User: The target is ribonuclease H.

Target sequence: MRKLWTDGSASPNPGPGGFSVIEDKKPVAMGREDLTTNIRMEGSAILEALKVLAGEEAEIWTDSEFWINVLTKWAPSWEKNGWKKKSGPIKNLSLVKKVFKAYREANAKLVWVRGHNGTTENELADEWANKAREKTSFPGLEILTVKTSEE

Starting minibinder: QSIEAKIKEAKSDKEFIRLAVKVLKNHKELVPIAMRLVEARLAKAKKKGDEEKVDIFEELKYNLMLKLN

This is the structural model for those sequences.
């Protein structure tokens, strides 16, 4: 069973950000954006992991409690209720829909890992997310540019 | 030129956000001004249907709100 480790961040937040997907202790995907948020980069990492898997059975490891809650609890309920919640508009809605659709169509499950206490793979995902933000690529791997809206 | 003047005159959203993050970090007395300015830019992004900018400005607004109390 494949195991993919994901991480993403913006530093500062909001600000420049990057994400990575790690498999077998090597990056298999990297991306960046000049202007983004932690939440958006974490979600972009999971989305890219789902794309890399292309329907294959796998585990996707993340330290994002937010995205685990969105994908396994909140988005199913929000979708059923027409993408609304009582407390106000759903933040990051367009990205949430995109990642949730990909997750629902995938054959992967999410596994939470504590950040700062992480395994080697979680530390590598953090390291290569930062390298992506700084435009430092892994040999033979292109850093994807997550497109922003028009300025 | 002061940080207050720079943030009021910021020409691009990227420059504005950079300055607002600096206000959060080093110039907490200016948080109320940054809040008014982010609200204006958020409203503009919503009008344009620029969903990504809305998400970014909502995150910045949230960070500013944490400092207002």
């Amino acid at each position: 069973m494949r195991k993919l480790w994901t991480d993403g961040s913006a530093s500062p937040n909001p600000g420049p950000g990057g994400f990575s997907v790690i498999e077998d202790k090597k990056p298999v995907a990297m991306g960046r954006e000049d202007l983004t948020t932690n939440i958006r980069m974490e979600g972009s990492a999971i989305l890219e992991a789902l794309k890399v898997l292309a329907g294959e059975e796998a585990e996707i490891w993340t330290d994002s409690e937010f995205w685990i809650n969105v994908l396994t609890k909140w988005a199913p309920s929000w979708e059923k209720n027409g993408w609304k919640k009582k407390s106000g508009p759903i933040k990051n809605l367009s990205l949430v829909k995109k990642v949730f659709k990909a997750y629902r169509e995938a054959n992967a499950k999410l596994v939470w890992v504590r950040g700062h206490n992480g395994t080697t793979e979680n530390e590598l995902a953090d390291e290569w997310a930062n390298k992506a933000r700084e435009k430092t690529s892994f040999p033979g791997l292109e850093i994807l540019t997550v497109k922003t809206s028009e300025e | 030129q002061s940080i207050e003047a720079k943030i009021k005159e910021a020409k691009s959203d990227k420059e504005f956000i950079r300055l607002a993050v600096k206000v959060l970090k080093n110039h907490k007395e200016l948080v109320p001004i940054a809040m008014r300015l982010v609200e204006a830019r958020l409203a503009k992004a919503k009008k344009k249907g620029d969903e990504e900018k809305v998400d970014i400005f909502e995150e910045l607004k949230y960070n500013l709100m944490l400092k207002l109390n």

Reply: All structures and binding outcomes here are computed rather than measured.

User: What if the binder takes serine in place of Ile17, histidine for Lys48, threonine for Asp50 and leucine for Ile56? Both isoleucines touch target Pro14 and Leu35.

Reply: Computed binding falls sharply, leaving no reliable pose. Disturbed hydrophobic packing may contribute. The starting design remains the current lead.

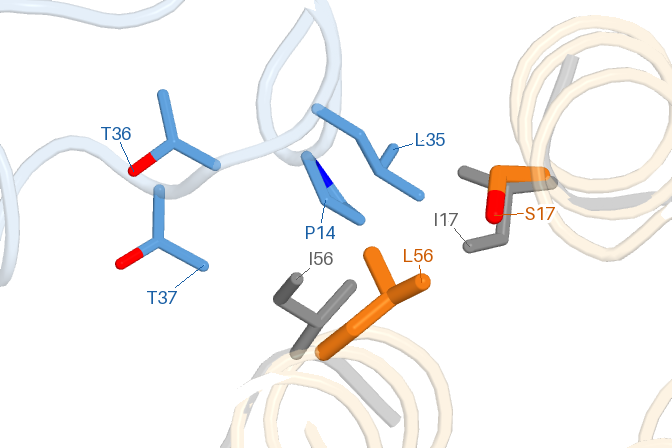
Leu56 and Ser17 on the earlier pose near target Pro14 and Leu35, with old side chains gray, new ones orange and target residues blue. These views use one predicted model apiece and draw its polar contacts as dashes; the text counts only contacts that most of the models share.

User: And asparagine in place of Val21, on helix 2 against target Pro12?

Reply: Predicted binding is stronger, making this the current lead. Asn21 keeps that contact and hydrogen-bonds to the backbone of target Pro14, so its amide probably supplies an anchor that valine cannot.

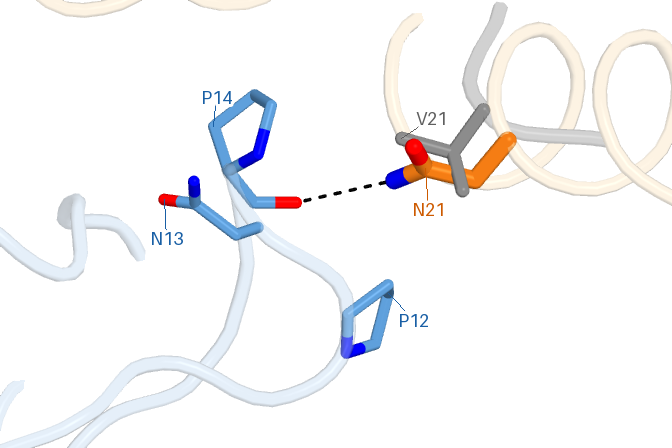
Asparagine replacing Val21 beside target Pro12, Asn13 and Pro14.

User: What about valine in place of Ile17, which rests on target Pro14 and Leu35?

Reply: Computed binding goes far down, and the design is dropped. The pose shifts, Val17 makes no lasting contact, and binder Glu59 leaves target Thr37. In this sequence, the shorter side chain may seat the binder differently.

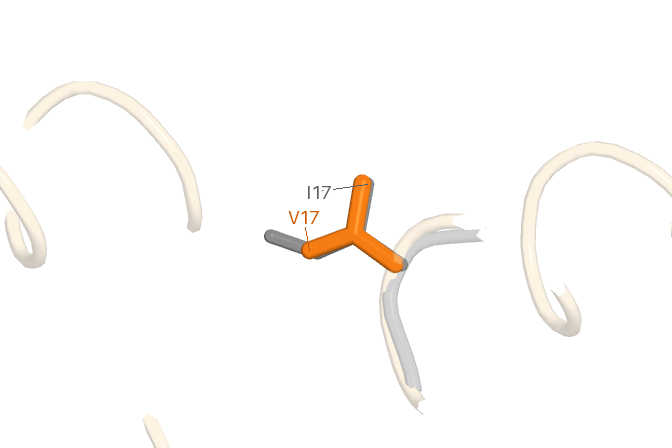
Valine replacing Ile17, with the old binder overlaid on the new pose.

User: Suppose that valine comes with methionine in place of Glu51, proline for Lys53 and arginine for Glu59? The glutamates hydrogen-bond to target Ser94 and Asn13, respectively.

Reply: Predicted binding is much weaker, so the current lead stays. No dependable pose emerges. Proline could disrupt helix 4, though its effect is not isolated.

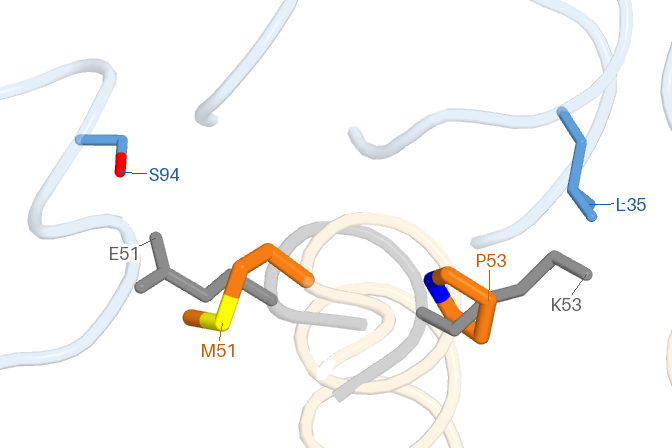
Met51 and Pro53 on the earlier pose near target Leu35 and Ser94.

User: On helix 4, how about leucine in place of both Asp55 and Ile56, tyrosine for Glu59 and serine for Leu60? Asp55 forms a salt bridge with target Arg40; the others touch target Pro14.

Reply: The design is discarded, with far weaker predicted binding. Its placement is uncertain, perhaps because a charge pair and hydrophobic packing are removed together.

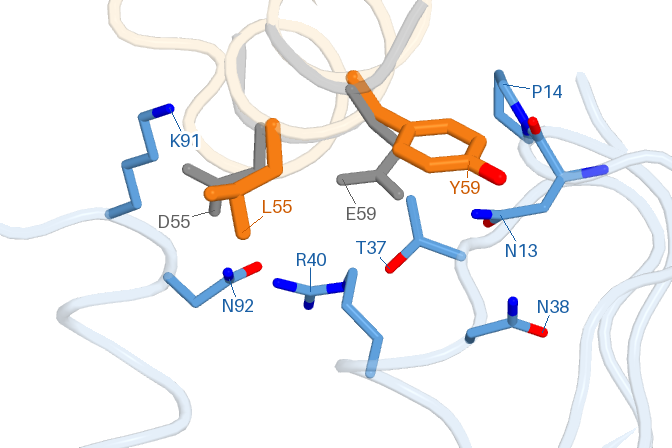
Tyr59 and Leu55 on the earlier pose near target Asn13, Arg40 and Asn92.

User: What of arginine in place of Ser12, threonine for both Glu51 and Asp55, and valine for Ile56? On the target, Ser12 grazes Glu151, while the others meet Ser94, Arg40 and Pro14, respectively.

Reply: Computed binding drops steeply, and the current lead holds. The binder sits differently, with none of these positions in steady contact. Losing the Asp55 salt bridge may contribute.

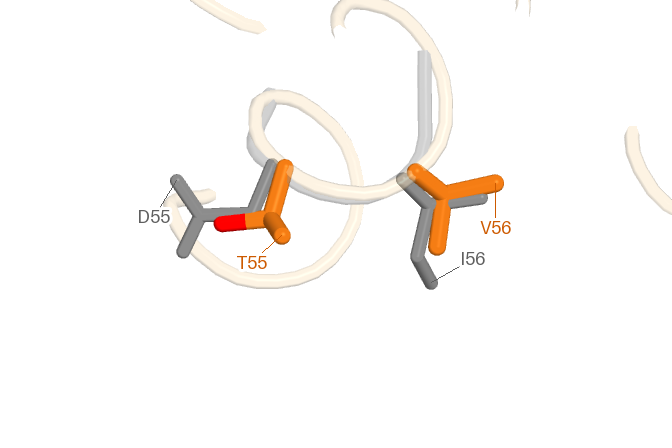
Thr55 and Val56, with the old binder overlaid on the new pose.

User: And alanine in place of Lys25, arginine for Glu52 and valine for Ile56? Lys25 has no stable contact, Glu52 touches target Arg40 near target Glu33, and Ile56 meets target Pro14, Leu35 and Thr36.

Reply: Computed binding goes up, and all three substitutions join the current lead. Arg52 hydrogen-bonds to the target's Leu35 backbone and lies against its Arg40 and Thr148. Val56 keeps the old contacts, and Ala25 makes none. Relieving repulsion from target Glu33 plausibly helps, although no substitution is isolated.

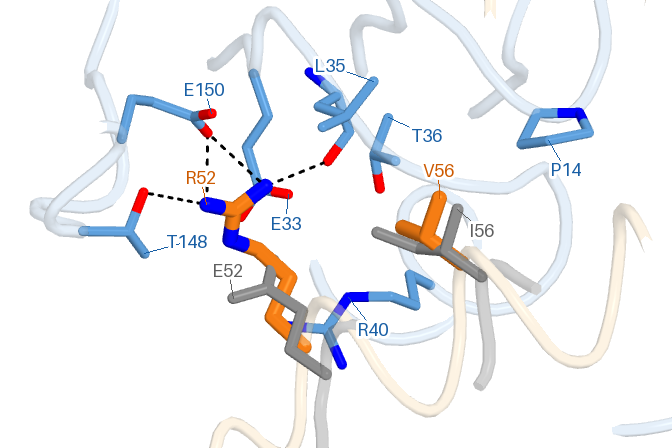
Arg52 and Val56 among target Pro14, Glu33, Leu35 and Arg40.

User: How about methionine in place of both Ile17 and Leu60, glutamate for Arg52 and serine for Glu59? Arg52 bonds to target Leu35, and the rest touch target Pro14.

Reply: Predicted binding weakens greatly, with no trustworthy pose, and nothing is kept. Renewed repulsion from target Glu33 is one possible cause.

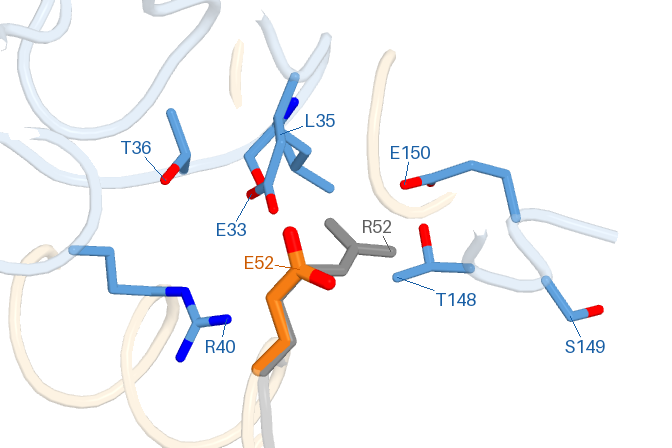
Glutamate replacing Arg52 on the earlier pose near target Glu33, Leu35 and Arg40.

User: What about glutamate in place of Lys14, phenylalanine for Asp55 and tryptophan for Glu59? Their respective target partners include Asp34, Arg40 and Asn13.

Reply: A large fall in computed binding leaves the current lead unchanged. The pose is unresolved. Two salt bridges can no longer form, and the aromatic rings may crowd this polar surface.

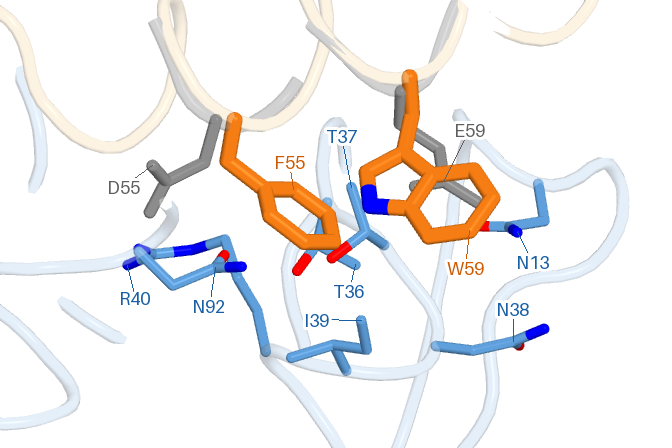
Phe55 and Trp59 on the earlier pose near target Asn13, Arg40 and Asn92.

User: And arginine in place of Asn21, tyrosine for Glu51 and glutamine for Glu59? These hydrogen-bond to target Pro14, Ser94 and Asn13, respectively.

Reply: Predicted binding is far weaker, so the design is set aside. Without a reliable pose, disrupted hydrogen bonding is only a guess.

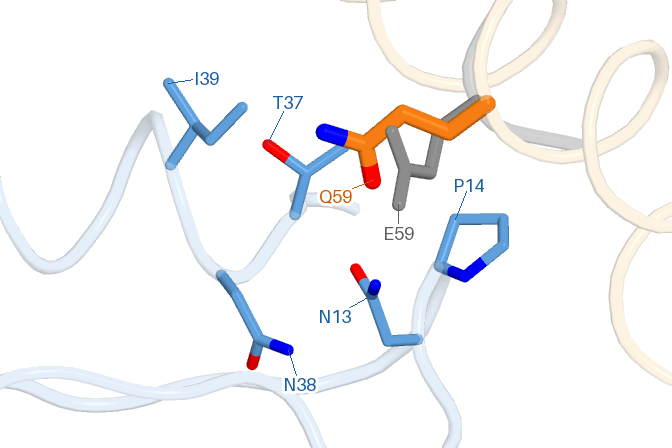
Glutamine replacing Glu59 on the earlier pose near target Asn13, Pro14 and Thr37.

User: What follows from valine in place of Ile17, serine for Leu30, leucine for Lys53 and isoleucine for Val54? Ile17 touches target Pro14 and Leu35, Lys53 brushes target Glu150, and the others lack steady contacts.

Reply: Predicted binding strengthens, and this becomes the current lead. Val17 keeps both contacts here, and Leu53 grazes target Leu35. Binder Arg52 now rests against target Glu33, while binder Glu51 loses its hydrogen bond. Valine alone did badly earlier, so its effect seems to depend on the surrounding sequence. The contacts do not clearly explain the gain.

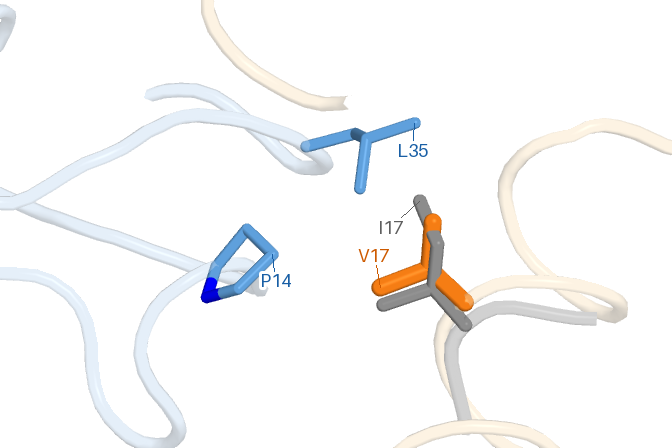
Valine replacing Ile17 beside target Pro14 and Leu35.

User: How about leucine in place of binder Met35, on helix 3 without steady target contact?

Reply: Computed binding is about the same, probably because leucine also stays off the interface. It is not adopted.

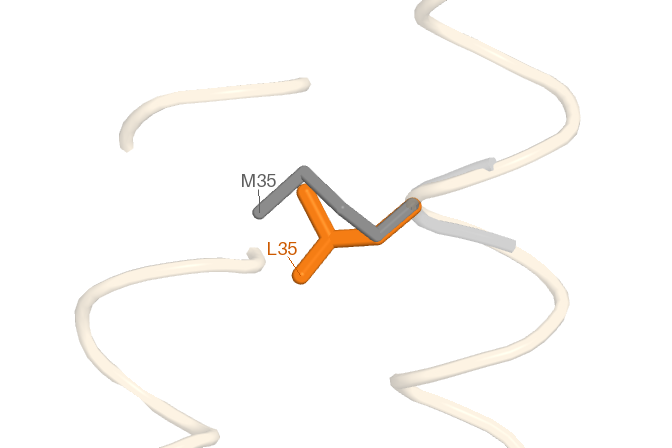
Leucine replacing binder Met35.

User: And tryptophan in place of Arg52, which pairs with target Glu33 and bonds to the target's Leu35 backbone?

Reply: Computed binding goes down, so arginine stays. Trp52 preserves the backbone bond and touches target Leu35, Arg40 and Lys147, but that packing apparently cannot replace the salt bridge.

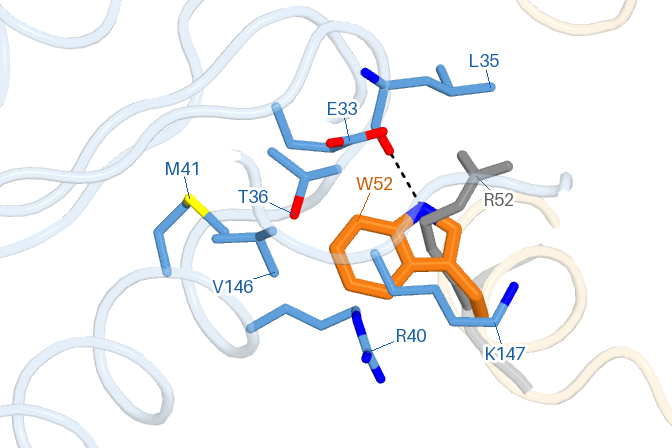
Tryptophan replacing Arg52 among target Glu33, Leu35, Arg40 and Lys147.

User: What of aspartate in place of Asn21, valine for Glu51, glutamate for Arg52 and isoleucine for Val56? Their respective target contacts include Pro12, Ser94, Glu33 and Leu35.

Reply: Predicted binding falls far below the current lead's, and no credible pose appears. Turning the Arg52 salt bridge into a repulsion may be partly responsible.

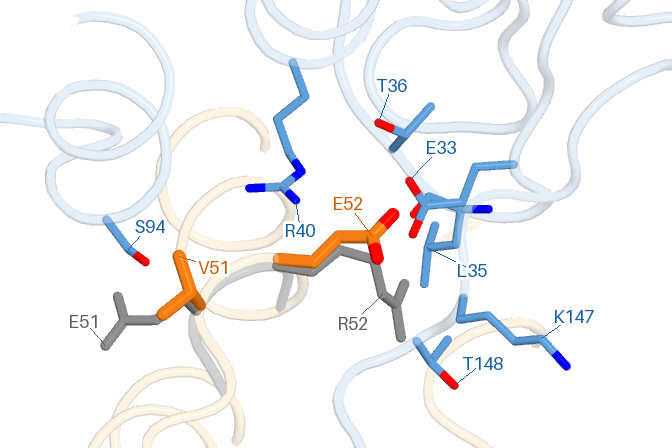
Glu52 and Val51 on the earlier pose near target Glu33, Arg40 and Ser94.

User: And threonine in place of Asp50, a loop residue near the like-charged target Glu151?

Reply: Predicted binding is essentially unchanged, and Asp50 stays. Thr50 makes no lasting contact, and the repulsion it removes seems unimportant.

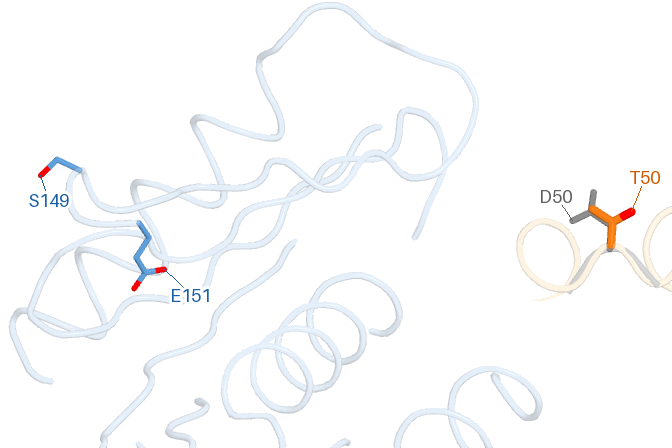
Threonine replacing Asp50 near target Ser149 and Glu151.

User: How about methionine in place of Ile3, isoleucine for Lys14 and glutamine for Glu59? Ile3 is off the interface, Lys14 pairs with target Asp34, and Glu59 bonds to target Asn13.

Reply: Computed binding stays roughly level, so the current lead stands. Ile14 trades the salt bridge for contact with target Leu35, Gln59 keeps its packing without the hydrogen bond, and binder Arg52 gains a bond to target Thr148. Gains and losses may cancel.

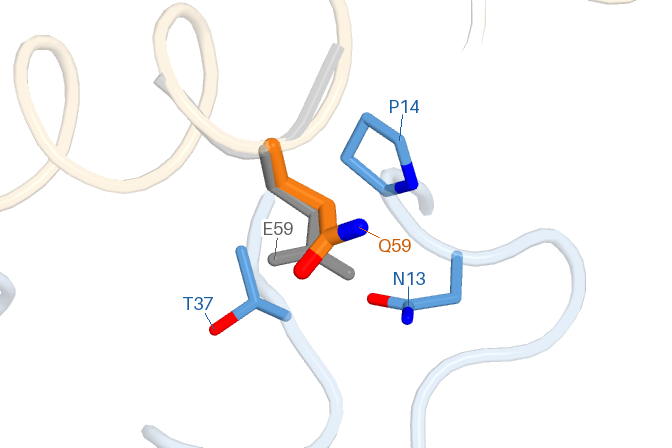
Glutamine replacing Glu59 beside target Asn13, Pro14 and Thr37.

User: What about serine in place of Asp13, leucine for Asp55 and phenylalanine for Leu60? On the target, Asp13 skims Leu35, Asp55 holds Arg40 and Asn92, and Leu60 meets Pro14.

Reply: Predicted binding is much weaker, and nothing carries forward. The binder adopts another pose, with none of the three in steady contact. The lost charge or the bulkier ring could be responsible.

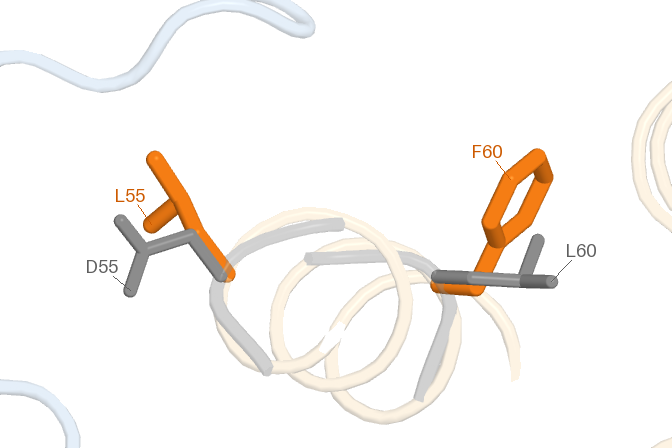
Leu55 and Phe60, with the old binder overlaid on the new pose.

User: Which design comes out best overall?

Reply: The current lead, with far stronger predicted binding than the start, carries Val17, Asn21, Ala25, Ser30, Arg52, Leu53, Ile54 and Val56: QSIEAKIKEAKSDKEFVRLANKVLANHKESVPIAMRLVEARLAKAKKKGDERLIDVFEELKYNLMLKLN

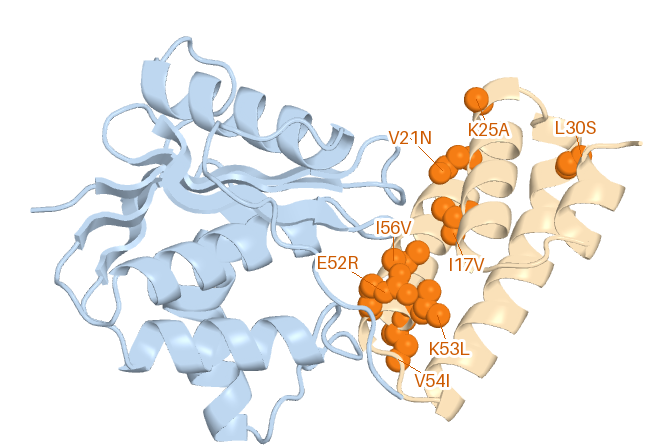
The final complex, with the target pale blue, the binder pale orange and substituted side chains as orange spheres.

User: What does this target want from a binder?

Reply: The predictions favor aliphatic side chains at binder positions 17, 56 and 60, around target Pro14 and Leu35, with the choice of valine or isoleucine apparently depending on context. They also favor polar anchors: Asn21 for the target's Pro14 backbone, Arg52 for its Glu33 and Leu35 backbone, and probably Asp55 for its Arg40 and Asn92. Binder Glu59 and Asn63 bond to target Asn13, and binder Lys14 pairs with target Asp34, though Lys14 and Glu59 are replaceable in one combination.

They disfavor tryptophan at binder position 52. Glutamate there, or replacing Asp55 or Leu60, always accompanies much weaker predicted binding, although each occurs only alongside other substitutions.